Scientist: The starting design is a 66-residue minibinder against a Bacteroidota sensor of an ECF-type sigma factor.

Target: MIKLARFIFHIVFVLGVSYQAFAQIPAGAQGFRNPNGNKQTSPYARLASVKKEYLGKQLNLTAEESKKFWPLYRQYQQQMLTIRKLKRKNNDAQADANKKIQNDLYYDTEMVNIRKRYNDEFLKILPPEKVSELYKSEREFNDEVIKQLSERSERAGN

Starting binder: SSSDSPEYAGIRRLVNELPPSPSEVIAVIRFLLEQLESEGDPYNRKGIASLRKDLPYYEEQLRRSQ

Predicted starting complex, target first:
């Protein structure tokens, strides 16, 4: 009975967070004007869209895997983003140094906990090889974006 | 160069189609820095250095455009 109730709670929480993540894009993040007037897209939203396209190609997801994966991945990214913002805010705060240290350790622990929970969730819907490829592809995506930004900066004389 | 590979076309389009306005490039750089610095992974040290090198250039360009 208790194990079933905890399992149902976990599923409901995951689905609820997924729906909330779709609705929680800040208006400011959506506020950039499109020169063509068709839609307003923030740099964060554009980066997320390109990352999704890249990961989709690298993971070779089936239609069933894709339906389950993308809402879950978006929840994961949103929870990590929330903790990163709190960690940055703590680092910038004018507060007691010992309290800032303890908060920073707490946020580092929360990031590890989020990664562990979502690794378990990904393994429920993807074979281990695709979960491994996810983490590799995230790193490669960041590396390539950084490389291309550097090359653009160098062409501009920086 | 790996930058020209078909798998990177979306990234290349993103980076090359960012408008001349520096604010969008700055937003992407700051987002990546926040992600990578929060992880504390030594693997990212070179990428972080690259982003930190580029950021002041775009911040100066933004300041001049205002």
């Amino acid at each position: 009975m208790i194990k079933l109730a905890r399992f149902i709670f976990h599923i409901v929480f995951v689905l609820g967070v997924s729906y909330q993540a779709f609705a929680q894009i800040p208006a400011g993040a959506q506020g950039f004007r499109n020169p063509n007037g068709n839609k307003q897209t923030s740099p964060y939203a554009r980066l997320a869209s390109v990352k999704k396209e890249y990961l989709g190609k690298q993971l070779n997801l089936t239609a069933e895997e894709s339906k389950k994966f993308w809402p879950l991945y978006r929840q994961y990214q949103q929870q990590m983003l929330t903790i990163r913002k709190l960690k940055r805010k703590n680092n910038d705060a004018q507060a007691d140094a010992n309290k800032k240290i303890q908060n920073d350790l707490y946020y580092d622990t929360e990031m590890v906990n989020i990664r562990k929970r979502y690794n378990d969730e990904f393994l429920k819907i993807l074979p281990p090889e695709k979960v491994s490829e996810l983490y590799k592809s995230e790193r490669e995506f960041n590396d390539e974006v950084i490389k291309q930004l550097s090359e653009r900066s160098e062409r501009a004389g920086n | 160069s790996s930058s020209d590979s078909p798998e990177y076309a979306g990234i290349r389009r993103l980076v090359n189609e960012l408008p001349p306005s520096p604010s969008e490039v700055i937003a992407v750089i700051r987002f990546l820095l926040e992600q990578l610095e929060s992880e504390g992974d030594p693997y990212n040290r070179k990428g972080i250095a690259s982003l930190r090198k580029d950021l002041p250039y775009y911040e100066e360009q933004l300041r001049r455009s205002q």

How does it sit?

Colleague: Its first helix lays Ile11 and Val15 along the target helix that includes Phe141 through Arg152, and Leu14 against target Arg46 and Leu47. Its second sets Phe31 on target Tyr44 and Leu47, with acidic side chains meeting target Arg84 and Arg88. Its third follows the target from Arg139 to the end of the chain. Structures and outcomes here are all computed predictions, with nothing measured in a lab.

Scientist: Does the binder mutation Tyr58Met outperform the starting design?

Colleague: No, it is predicted to bind far worse. Tyr58, in the binder's third helix, rests against target Ser153, and with methionine there is no reliable placement of the binder. A flexible chain may be a poor substitute for a broad ring here. The start remains the working design.

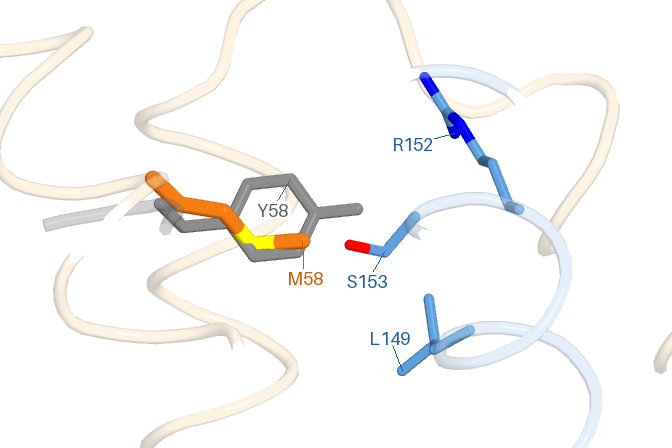
Binder Tyr58Met, with the old side chain gray, the new one orange, and target Leu149, Arg152 and Ser153 blue. Here and below, any dashes link polar atoms that lie close in one sampled model; the text counts only contacts that most of the models share.

Scientist: How would Leu32Ile + Tyr43Phe change the interaction?

Colleague: It is expected to weaken it greatly. In the second helix, Ile32 keeps leucine's contact with target Val145 and adds Ile146. In the third, Tyr43 lies against target Arg139 and Asp143 and hydrogen-bonds to the latter, whereas Phe43 holds no lasting contact. The missing hydroxyl is a plausible cause, but the pair doesn't isolate it. Neither mutation stays.

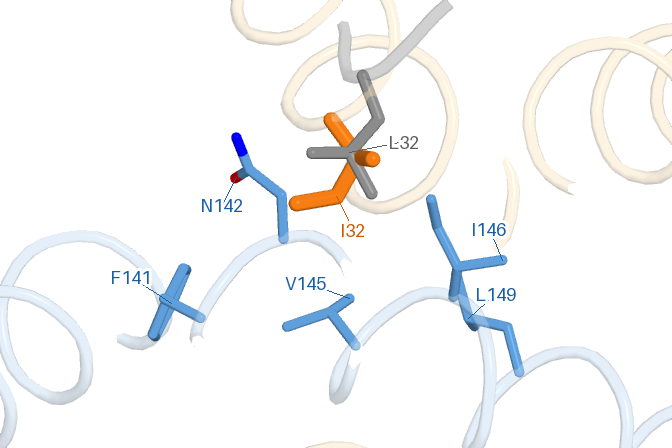
Binder Leu32Ile beside target Phe141, Val145 and Ile146.

Scientist: Gain, loss or no change from Tyr57Phe + Tyr58Trp?

Colleague: A predicted gain. Binder Phe57 gives up tyrosine's hydrogen bond to the backbone of target Ala156, but still covers Ala156 and Asn158 and adds Gly157. Binder Trp58 spreads from target Ser153 onto Arg152 and Ala156, and hydrogen-bonds to Ser153. Broader aromatic coverage of this helix end probably helps, though neither mutation can take sole credit. This becomes the working design.

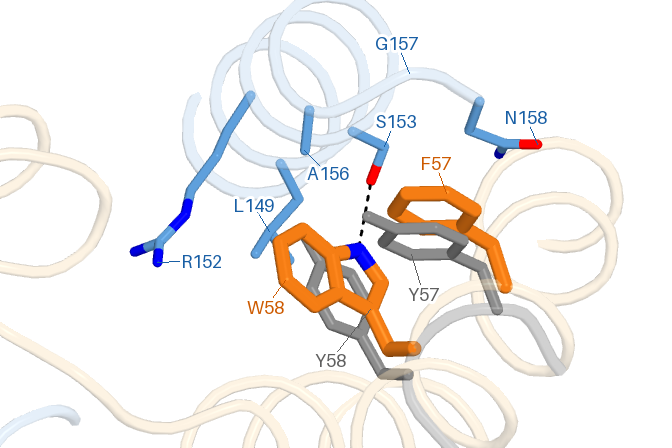
Binder Tyr57Phe + Tyr58Trp with target Arg152, Ser153, Ala156, Gly157 and Asn158.

Scientist: Rate Trp58Asn: helps, hurts or neutral?

Colleague: It hurts badly in the prediction. Tryptophan spans target Arg152, Ser153 and Ala156, while the asparagine variant has no dependable binding position. Asparagine can form hydrogen bonds, but probably lacks the surface this site needs. Trp58 stays.

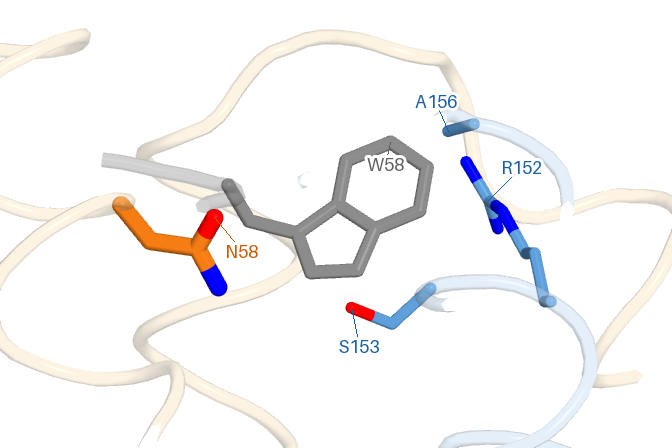
Binder Trp58Asn facing target Arg152, Ser153 and Ala156.

Scientist: Does Tyr8Ser + Val15Ile outperform the working design?

Colleague: No, predicted binding is on par. Both sit in the first helix. Ser8 keeps tyrosine's contact with target Glu144 but loses target Tyr54. Ile15, branched and nonpolar like valine, meets the same target Gln148, Leu149 and Arg152. The ring at position 8 seems dispensable in this pairing, and the working design is unchanged.

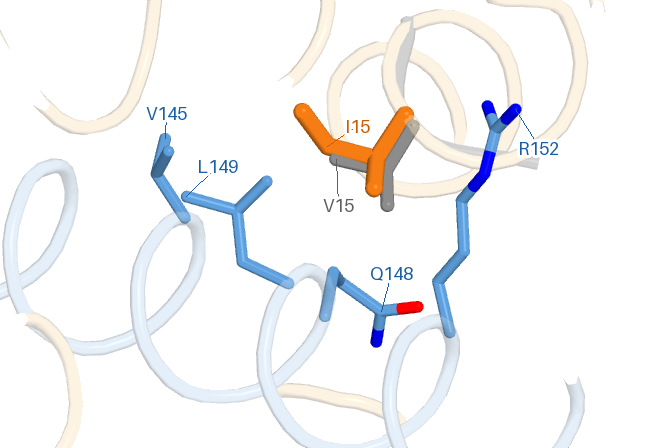
Binder Val15Ile among target Val145, Gln148, Leu149 and Arg152.

Scientist: What would Tyr8Arg do to the interaction?

Colleague: It likely wouldn't change predicted binding. Arginine trades the ring's contact with target Tyr54 for salt bridges to target Glu140 and Glu144, while binder Ser2 and Ser3 lose hydrogen bonds. The charge suits this acidic patch, but gains and losses may cancel. Tyr8 remains.

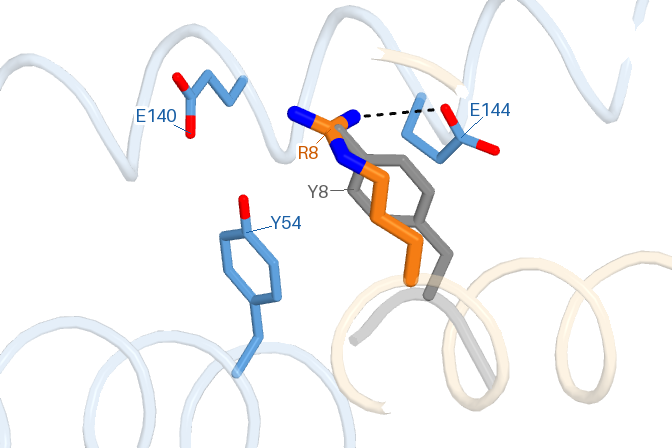
Binder Tyr8Arg with target Tyr54, Glu140 and Glu144.

Scientist: Is Leu18Pro a gain, a loss or no change?

Colleague: A computed gain. Leu18, in the loop after the binder's first helix, only grazes target Arg46. Proline makes no persistent contact, and binder Asn16 loses a hydrogen bond to target Gln148, so the contacts don't explain the result. Proline restricts the backbone and might steady the loop. It joins Phe57 and Trp58 in the working design.

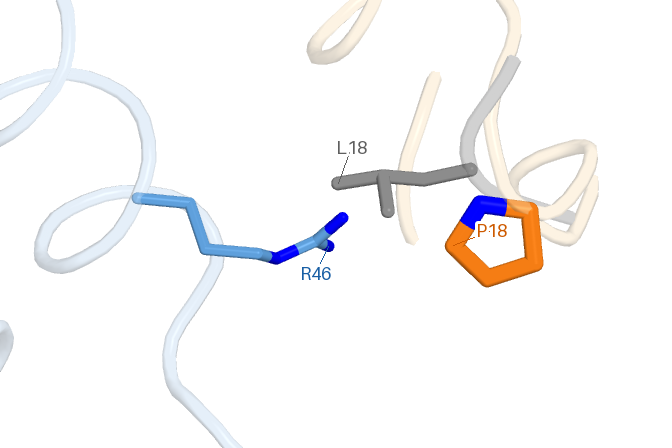
Binder Leu18Pro near target Arg46.

Scientist: Does Leu14Val + Phe57Asn help, hurt or make no difference?

Colleague: It hurts predicted binding severely. Binder Leu14 leans on target Arg46 and Leu47, and binder Phe57 covers the target's last residues. With both shortened, the binder's position becomes uncertain. Lost packing at either site could be responsible, and both mutations are dropped.

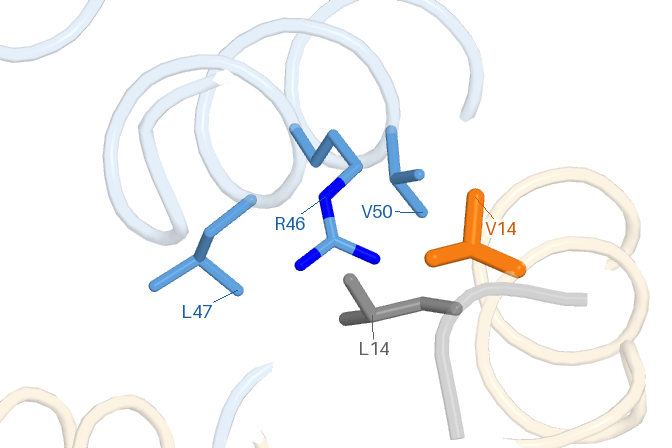
Binder Leu14Val, overlaid on the earlier design's pose, with target Arg46, Leu47 and Val50.

Scientist: Is it correct that Ser3Gly + Phe57Asp outperforms the working design?

Colleague: No, it is predicted to fall far short. Ser3, in the binder's opening loop, hydrogen-bonds to target Glu144 and Lys147. Glycine removes its hydroxyl, aspartate puts a charge where the ring meets target Ala156, and no convincing complex emerges. I suspect the ring, since Tyr8Arg loses those serine bonds without penalty, but that is an inference. The pair is set aside.

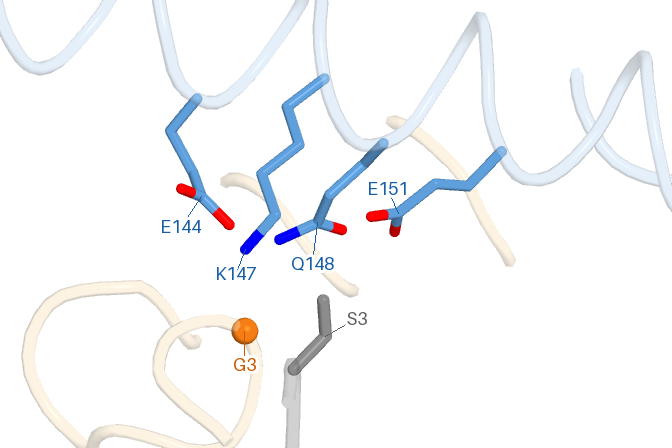
Binder Ser3Gly beside target Glu144, Lys147 and Gln148.

Scientist: How would Pro19Ala + Leu32Phe affect the interaction?

Colleague: It would weaken it, as modelled. At binder loop position 19, either residue just brushes target Arg152. Binder Phe32 keeps leucine's contact with target Val145 and also reaches Leu47 and Asn142, so touching more need not mean fitting better. The ring may crowd the site, or alanine may loosen the loop. Neither is kept.

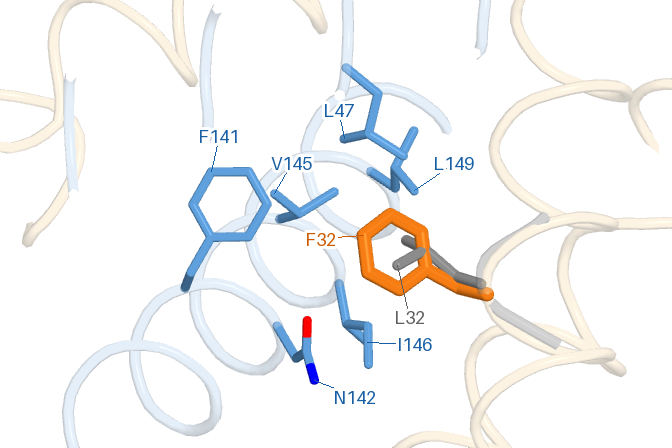
Binder Leu32Phe among target Leu47, Asn142 and Val145.

Scientist: Gain, loss or no change from Arg13Lys?

Colleague: No appreciable change is predicted. Arg13, on the binder's first helix, forms a salt bridge with target Glu53. The shorter lysine keeps the charge but loses the bridge, suggesting that this pairing contributes little. Arg13 stays.

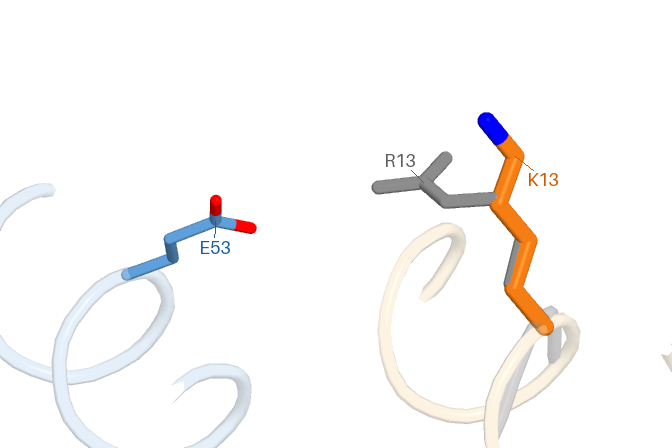
Binder Arg13Lys near target Glu53.

Scientist: How does Pro6Asp rate: helpful, harmful or neutral?

Colleague: Neutral in the prediction. Either residue, early in the first helix, scarcely reaches target Lys57, so the added negative charge probably has little to act on. Pro6 is retained.

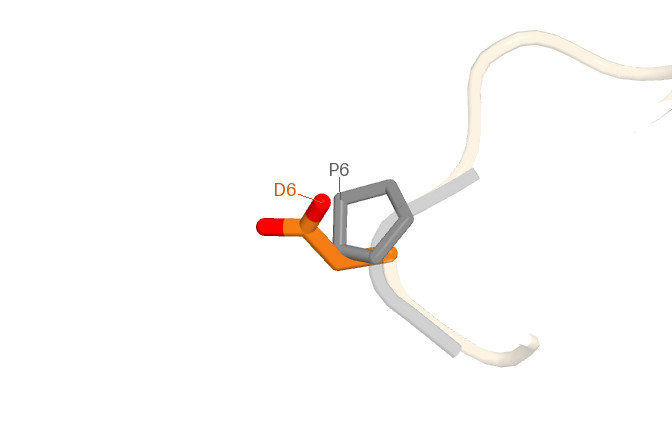
Binder Pro6Asp, with no target residue close enough to be drawn.

Scientist: Does Phe31Met + Phe57Gln beat the working design?

Colleague: No, its expected binding is far poorer. Binder Phe31 nestles against target Tyr44, Leu47 and Leu81, a hydrophobic patch, while binder Phe57 lies on the target's tail. With flexible chains replacing both rings, the binder can't be placed reliably. Their separate costs are unknown, and both rings stay.

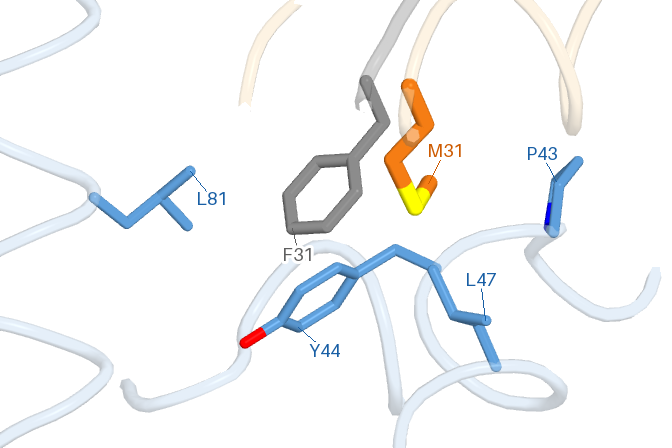
Binder Phe31Met, overlaid on the earlier design's pose, with target Tyr44, Leu47 and Leu81.

Scientist: How would Phe57Ser alone change the interaction?

Colleague: It is predicted to weaken it sharply. Phenylalanine covers target Ala156, Gly157 and Asn158, and small, polar serine leaves no trustworthy arrangement. This isolates position 57, suggesting that losing its ring could also account for the paired variants carrying asparagine, aspartate or glutamine there. Phe57 remains.

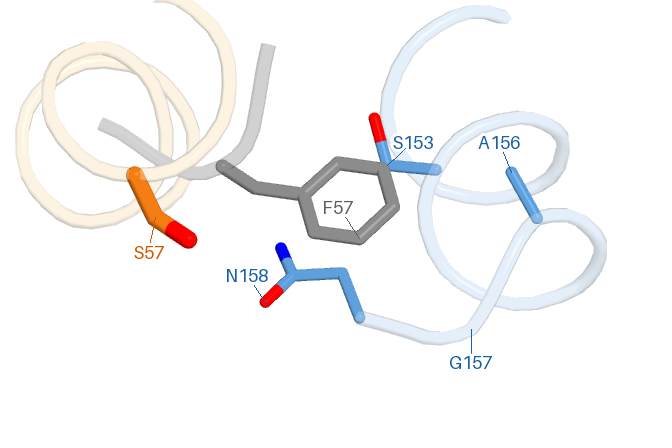
Binder Phe57Ser, overlaid on the earlier design's pose, with target Ala156, Gly157 and Asn158.

Scientist: Does Arg12Tyr + Glu34Ser bring a gain, a loss or no change?

Colleague: Essentially no computed change. Binder position 12 only skims target Gln148 either way. In the second helix, Glu34 lies against target Arg84 and Arg88 and forms a salt bridge with Arg88. Serine hydrogen-bonds to that arginine instead, which may be enough. The pair isn't carried forward.

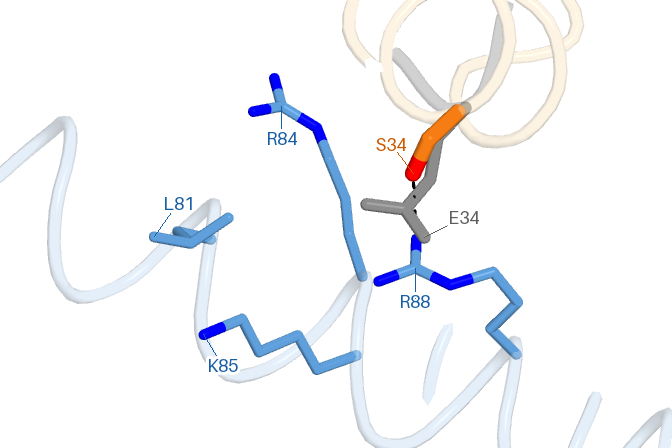
Binder Glu34Ser facing target Arg84, Lys85 and Arg88.

Scientist: Rate Glu24Asp + Glu34Asp: helps, hurts or neutral?

Colleague: Neutral, as modelled. Both second-helix acids get shorter. Asp24 still touches target Pro43, and Asp34 loses glutamate's packing but keeps the salt bridge to target Arg88. Length seems to matter little here, and the glutamates stay.

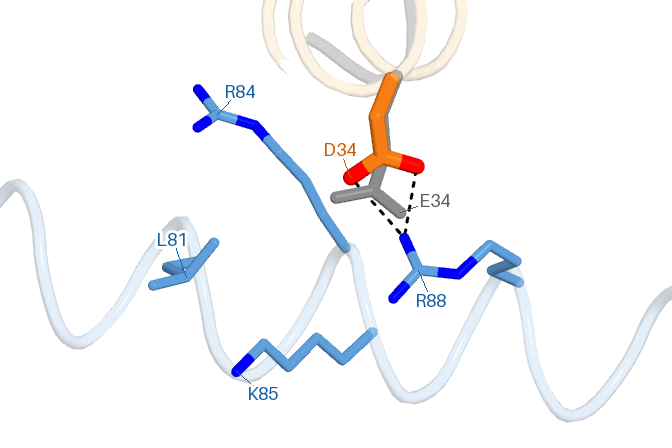
Binder Glu34Asp beside target Arg84, Lys85 and Arg88.

Scientist: Does Trp58Glu outperform the working design?

Colleague: No, it is predicted to underperform. Glutamate forms a salt bridge with target Arg152, but gives up tryptophan's broad packing and its hydrogen bond to target Ser153. The charge pair may explain why it fares less badly than asparagine, without making up for the ring. Trp58 is kept.

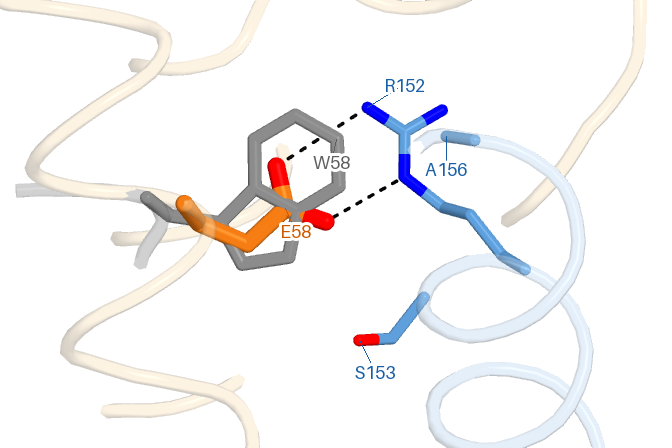
Binder Trp58Glu with target Arg152, Ser153 and Ala156.

Scientist: What would Glu39Gln do to the interaction?

Colleague: Little or nothing, by prediction. Glu39, late in the binder's second helix, forms a salt bridge with target Arg84, while neutral glutamine merely grazes target Arg115. That bridge appears dispensable. The working design stands.

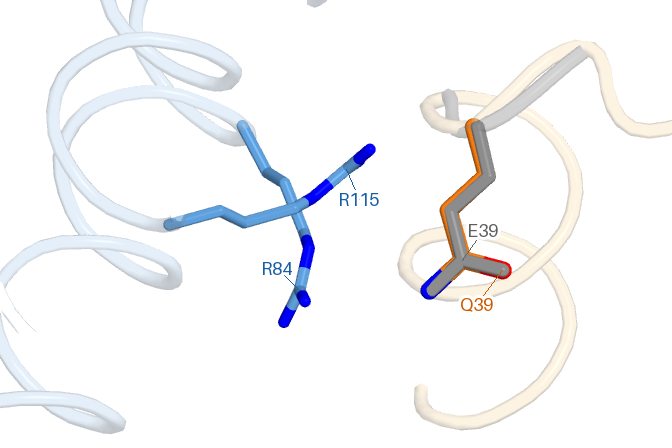
Binder Glu39Gln near target Arg84 and Arg115.

Scientist: Which design ranks best overall?

Colleague: The one carrying Leu18Pro + Tyr57Phe + Tyr58Trp. It is predicted to bind far better than the start, with a confidently modelled interface.

Its sequence: SSSDSPEYAGIRRLVNEPPPSPSEVIAVIRFLLEQLESEGDPYNRKGIASLRKDLPFWEEQLRRSQ

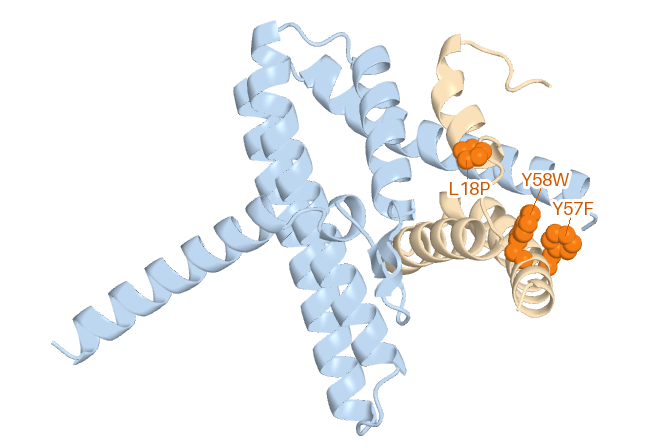
The whole complex, with the target pale blue, the binder pale orange, and the side chains of Leu18Pro + Tyr57Phe + Tyr58Trp as orange spheres.

Scientist: So what does this target want from a binder?

Colleague: The predictions favor aromatic rings at binder positions 57 and 58, best as phenylalanine and tryptophan, covering the target from Arg152 to Asn158. They also favor proline at loop position 18. Binder Ile11, Leu14, Val15, Phe31, Leu32 and Leu51 supply hydrophobic packing, and Tyr43 offers a hydroxyl to target Asp143. Keeping these is prudent, though the evidence comes only from contacts or paired mutations.

Binder positions 6, 8, 12, 13, 24, 34 and 39 tolerate the substitutions tried, as does 15 with isoleucine, and adding or removing salt bridges among them changes little. The predictions caution against extra bulk at 32, seen only in a pair, and argue most clearly against small, polar or flexible replacements for the rings at 57 and 58.